# Side-chain replacements in a minibinder against a halobacterial Panacea domain protein

The target was the antitoxin SocA-like Panacea domain-containing protein from Halobacteria.

Target sequence: MPGKAKLNDMIEYLVSHFSGNALTRTKLVKLLYLADRESYIARDRQISNLNYIKYHYGPYSEDIVDTLQEMDGDKIRELSGRSSNGTYYRYEANSDYEGSTLTREERAILKQVLREFEDTQTKQLVETVYDLDDLDSIEKYTPLLQDTNVNVEQRAVNS

Starting binder sequence: MRASIEARGVLLEIVLYTEGGKNLARATVYTAEGEKHVFDIDKENLDEKAKELHKVLQENGALENDDAADFIYNMMEEMDKFLQ

The two are predicted to dock like this:
């Protein structure tokens, strides 16, 4: 339960503390990855127990989407948008942040990640994630956040 | 399954279908300049076609819209899962 409870709380934290319009799914996934990456570098372990893989547009985990579906209608709410020609997903909080499994250090990491990236355009965020560990050189489906592929000198948050 | 998104004068349409027991995809991009790019995608060529599709979308500015980028990124993940 610890790693799953942590993931739920990370999602709740990011969605409830996001200062802009409702958070898109892609941005949420990259913010989660960046927080887990920062923790991996600083503490030799992620905050969550997610297994990130290199996918088409960088780090991905099916468990994030599954968890968002489970949380929808409780602590968070999924907003589905349909332009004249497509469907996209955004998330907003249903309540103030009430998560209790994150430590002070873990919340500080999430806060730093939000402060650094919450206003970053999604395309730029994906490019930033690619640059940190040279993801262009990594084959699709490769597990990420491994000693062999994390560039510990490239910190996403420097403040 | 059929889904589409329009952004910055670019229309992307993705169709997932089964033919002869194989899962297949077709991505079609209509650019603001009137170009049409068709990508017939299967399990074997997915990586190559995804890179070509991404390049066309990026060169035409479609990824500059956050909702379109979100749609495109999610659909690529769904397409990959379907083609497995």
């Amino acid at each position: 339960m610890p790693g799953k409870a942590k993931l739920n709380d990370m999602i709740e934290y990011l969605v409830s503390h996001f200062s802009g319009n409702a958070l898109t799914r892609t941005k949420l996934v990259k913010l989660l990855y960046l927080a887990d990456r920062e923790s991996y570098i600083a503490r030799d372990r992620q905050i969550s127990n997610l297994n990130y893989i290199k996918y088409h547009y960088g780090p991905y985990s099916e468990d994030i989407v599954d968890t968002l579906q489970e949380m929808d209608g409780d602590k968070i709410r999924e907003l589905s948008g349909r332009s004249s020609n497509g469907t996209y997903y955004r998330y907003e909080a249903n309540s103030d942040y009430e998560g209790s499994t994150l430590t002070r250090e873990e919340r500080a990491i999430l806060k730093q990640v939000l402060r650094e990236f919450e206003d970053t355009q999604t395309k730029q965020l994906v490019e930033t994630v690619y640059d940190l560990d040279d993801l262009d050189s990594i084959e699709k489906y490769t597990p990420l956040l491994q000693d062999t592929n994390v560039n510990v000198e490239q910190r996403a948050v420097n403040s | 399954m059929r889904a589409s998104i329009e952004a910055r004068g670019v229309l992307l349409e993705i169709v997932l279908y089964t033919e002869g027991g194989k899962n297949l995809a077709r991505a079609t991009v209509y650019t603001a300049e009137g170009e049409k790019h068709v990508f017939d995608i299967d399990k074997e060529n997915l990586d190559e076609k995804a890179k070509e599709l991404h390049k066309v979308l990026q060169e035409n500015g479609a990824l500059e819209n956050d909702d379109a980028a979100d749609f495109i990124y999610n659909m690529m993940e769904e397409m990959d899962k379907f083609l497995q």

Every structure and binding effect described here was predicted by computation, and none was measured.

## 1. Glu64 to Asp and Asp80 to Ile

In the starting binder, the first baseline, loop residue Glu64 formed a salt bridge with target Lys123 and a backbone hydrogen bond to Gln121. Asp80, in helix 2, hydrogen-bonded to target Tyr55, His56 and Tyr141 and paired with Lys140. Replacing both was predicted to be deleterious. The candidate could not be placed reliably on the target. Isoleucine cannot sustain that polar network, although either replacement may have been responsible.

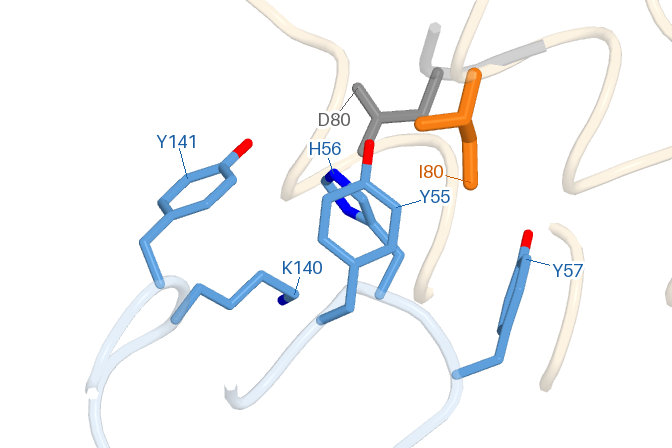
Asp80 to Ile near target Tyr55, His56, Lys140 and Tyr141, with the old side chain gray, the new one orange and target residues blue. The close-ups each come from a single predicted structure, whose polar contacts are dashed; the text follows the consensus of the predictions, so the two can differ.

## 2. Glu64 to Asn and Gln84 to Ile

This candidate altered Glu64, the partner of target Gln121 and Lys123, together with the terminal Gln84, which grazed target Tyr141. It was inferior by the score, and its binding geometry was uncertain. Losing the charge opposite Lys123 may have mattered, but the two effects were not separated.

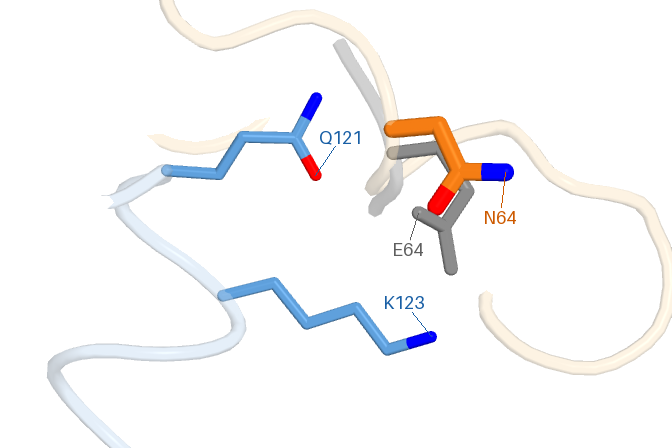
Glu64 to Asn beside target Gln121 and Lys123.

## 3. Phe71 to Met

Phe71 in helix 2 lay against target Gly86 and Thr87. The methionine candidate scored as inferior to the baseline. No dependable model of the complex emerged, but a flat ring plausibly covered this target loop better than a flexible chain.

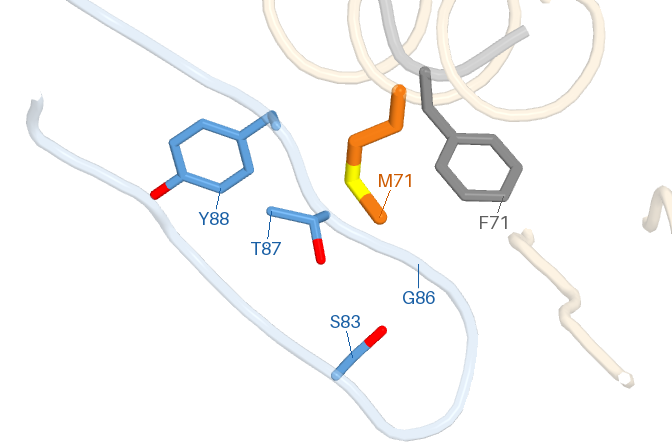
Phe71 to Met with target Gly86, Thr87 and Tyr88.

## 4. Asn74 to Glu and Met76 to Ile

In helix 2, Asn74 lightly touched target Arg25, Thr26 and Tyr89, while Met76 rested on target His56 and Tyr57. The predicted effect of the pair was deleterious. Without a trustworthy arrangement of the chains, contacts could not explain the result.

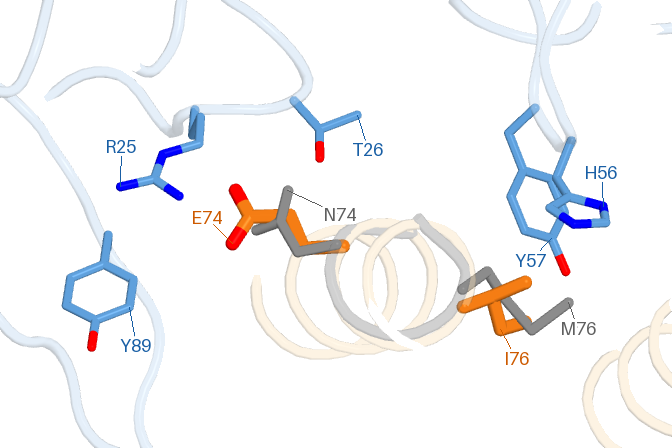
Asn74 to Glu and Met76 to Ile among target Arg25, Thr26, His56, Tyr57 and Tyr89.

## 5. Ile72 to Leu and Met76 to Val

Ile72 in helix 2 scarcely reached target Tyr57, whereas Met76 contacted both that ring and target His56. The candidate was superior by the score and became the baseline.

Leu72 now packed against Tyr57, and Val76 kept both of methionine's partners. Binder Ile5, Asp47 and Ala50 also gained contacts with target Tyr88, Lys140 and Tyr57, respectively. A closer nonpolar fit around Tyr57 probably helped, though neither replacement could be credited alone.

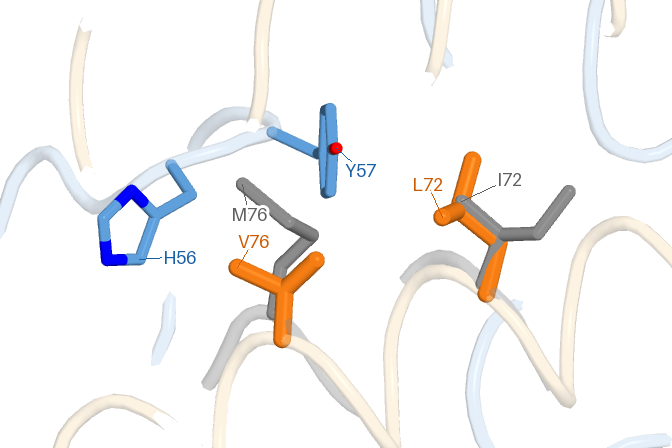
Met76 to Val and Ile72 to Leu with target His56 and Tyr57.

## 6. Asp66 to Leu

Asp66, early in helix 2, hydrogen-bonded to both the backbone and side chain of target Thr122. Leucine was predicted to be strongly deleterious and gave no reliable bound structure. Its side chain cannot accept hydrogen bonds, so a polar anchor was probably lost.

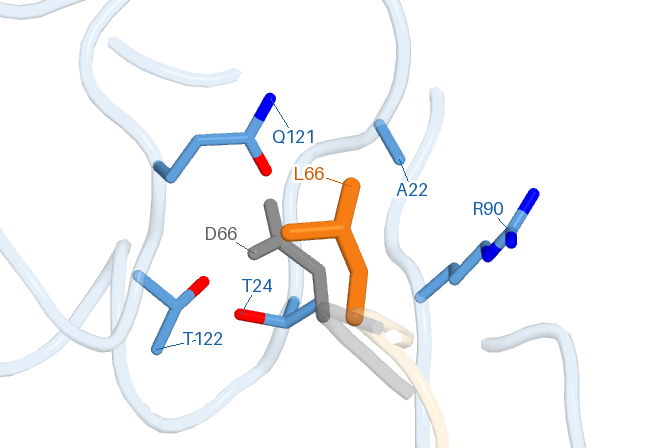
Asp66 to Leu near target Thr24, Gln121 and Thr122.

## 7. Glu64 to Ser

In the current baseline, Glu64 leaned on target Lys123 and bonded through its backbone to target Gln121. By the score, serine was inferior. It retained only a marginal contact with Gln121, although binder Asp66 gained a salt bridge to target Lys27. All three candidates with a shorter residue 64 fared worse, suggesting that reach mattered, but only this one isolated the position.

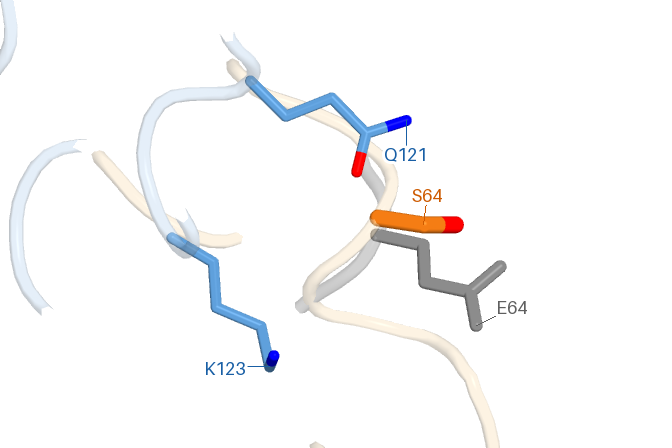
Glu64 to Ser beside target Gln121 and Lys123.

## 8. Ala50 to Val

Ala50 in helix 1 met target Tyr57 through a backbone hydrogen bond. Valine was predicted to be beneficial and was carried forward. Packing against Tyr57 took the place of that bond, and binder His54 regained a hydrogen bond to the same tyrosine, while binder Asp47 lost its packing with target Lys140. The extra methyl groups likely covered the ring more fully.

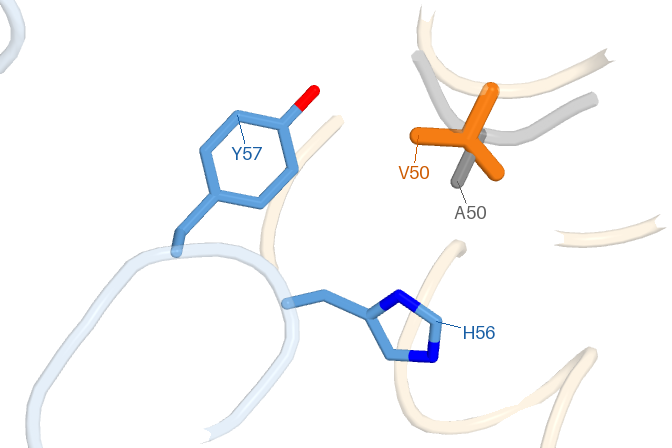
Ala50 to Val with target His56 and Tyr57.

## 9. Asp70 to Ser

Asp70 in helix 2 touched target Thr24 and Tyr88 and hydrogen-bonded to the Thr26 side chain and the backbones of Thr26 and Tyr89. The serine candidate was inferior by the score. Only the bond to the Thr26 side chain survived, and a salt bridge gained between binder Asp66 and target Lys27 did not compensate. A short hydroxyl apparently could not span the donors that the carboxylate had joined.

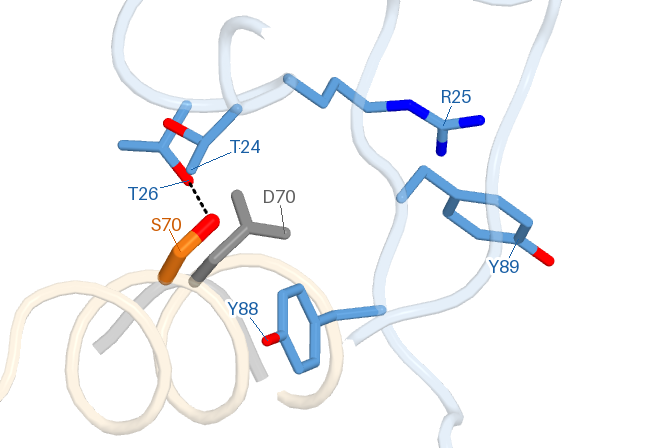
Asp70 to Ser among target Thr24, Arg25, Thr26, Tyr88 and Tyr89.

## 10. Glu77 to Ile

Glu77 in helix 2 lay against target Tyr55 and Tyr60. With isoleucine, the candidate was far superior by the score and became the baseline.

Ile77 contacted the same rings, and binder Asp66 lost its packing with target Thr122. The gain therefore seemed to come from the chemistry of the contact. Glutamate had brought a charge to an aromatic surface without forming a salt bridge, whereas isoleucine could be buried there at little desolvation cost.

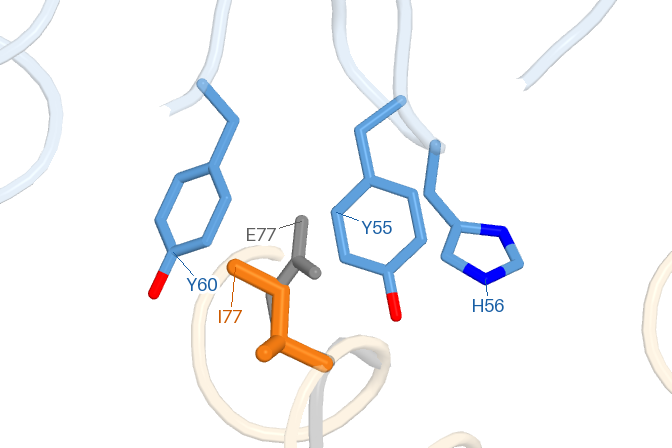
Glu77 to Ile with target Tyr55, His56 and Tyr60.

## 11. Tyr73 to Leu

From helix 2, Tyr73 spanned target Thr26, Tyr57, Thr122 and Val126. The prediction for leucine was strongly deleterious. Leu73 kept Thr26 and Tyr57 but lost the others, although binder Asp66 again packed against Thr122. The long aromatic side chain was probably needed to bridge these separate target segments.

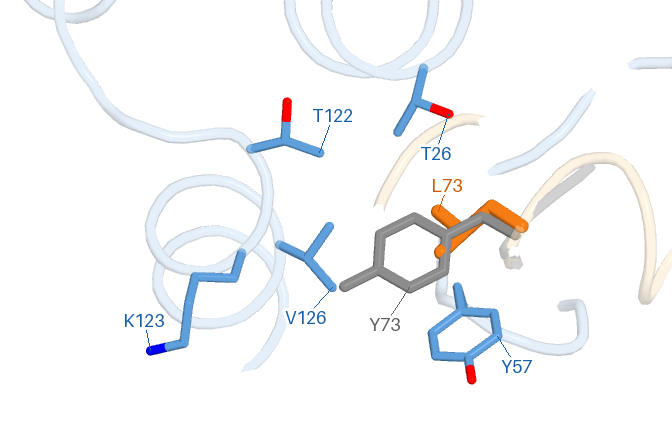
Tyr73 to Leu amid target Thr26, Tyr57, Thr122 and Val126.

## 12. Leu63 to Val

Loop residue Leu63 only brushed target Lys123. Valine was predicted to be deleterious. Yet it packed against Lys123, and binder Asp66 added packing with target Gln121 and Thr122, so the contacts did not account for the outcome.

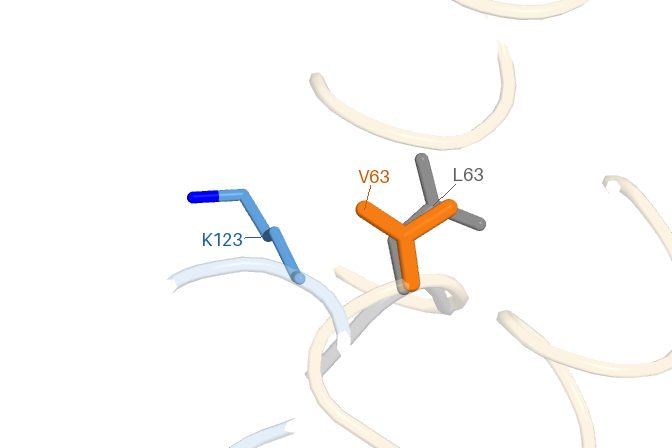
Leu63 to Val beside target Lys123.

## 13. His54 to Glu

His54 in helix 1 rested on target Tyr57 and hydrogen-bonded to it. The glutamate candidate scored as inferior. Glu54 still touched the ring but lacked the bond. Binder Val50 also lost Tyr57, and Glu64 lost a salt bridge with target Lys123. Histidine may have helped hold the tyrosine against its other partners.

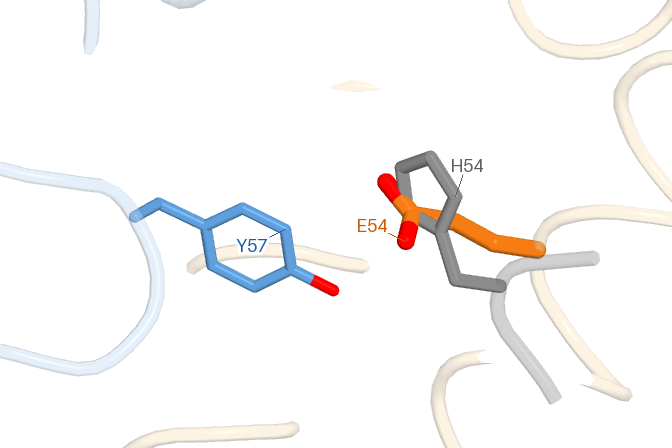
His54 to Glu beside target Tyr57.

## 14. Val76 to Leu

Val76 in helix 2 sat against target His56 and Tyr57. Leucine made the candidate far inferior by the score. It kept both partners, but Tyr57 lost its hydrogen bond from binder His54 and its packing with Leu72. The larger side chain probably crowded the site, consistent with valine's advantage in the earlier, combined comparison with methionine.

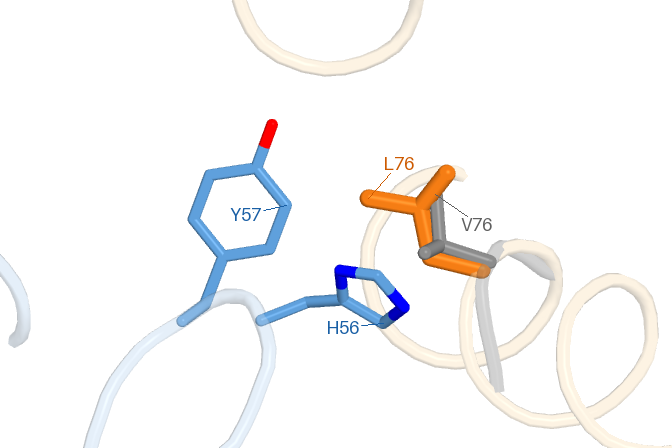
Val76 to Leu with target His56 and Tyr57.

## 15. Gln58 to Asp and Asp67 to Tyr

Gln58 in helix 1 contacted target Lys123, while Asp67 in helix 2 touched target Tyr88 and formed a salt bridge with Arg90. Together the replacements were predicted to be neutral, and the baseline was retained. Asp58 paired with Lys123, and Tyr67 lay against target Ala22, Thr24, Tyr88 and Arg90, hydrogen-bonding to the arginine. These gains may have balanced the lost salt bridge.

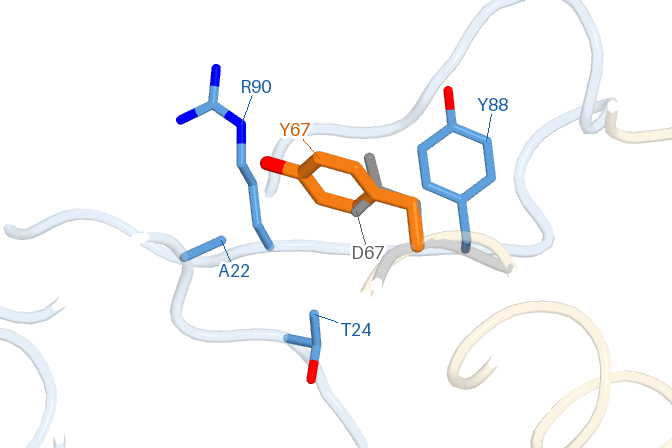
Asp67 to Tyr among target Ala22, Thr24, Tyr88 and Arg90.

## The interface favored by the predictions

The best design was candidate 10, far superior to the start by the score and with a confidently predicted interface. It carried Ala50 to Val, Ile72 to Leu, Met76 to Val and Glu77 to Ile.

Final binder sequence: MRASIEARGVLLEIVLYTEGGKNLARATVYTAEGEKHVFDIDKENLDEKVKELHKVLQENGALENDDAADFLYNMVIEMDKFLQ

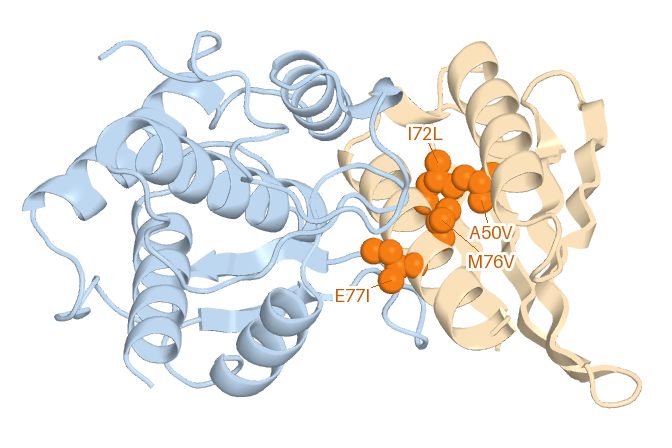
The final complex, with the target pale blue, the binder pale orange and side chains differing from the start as orange spheres.

Binder helix 2 carried most of the interface, and the predictions favored nonpolar side chains of fitting size against the target's aromatic loop. Ile77 suited target Tyr55 and Tyr60, while Val50, Leu72 and a compact Val76 surrounded target Tyr57, aided by a hydrogen bond from His54. Aromatic rings were preferred at binder positions 71 and 73.

At polar sites the predictions favored carboxylates: Asp66 at target Thr122 and Lys27, Asp70 at the target backbone around Thr26, and the longer Glu64 at target Lys123. Binder Asp80 also appeared worth keeping, though it was replaced only in combination, and positions 58 and 67 tolerated a joint change.

The replacements most to be avoided in the binder were leucine at the polar position 66, at the aromatic position 73 and at the apparently tight position 76. The predictions also disfavored glutamate at 77 or 54 and valine at 63.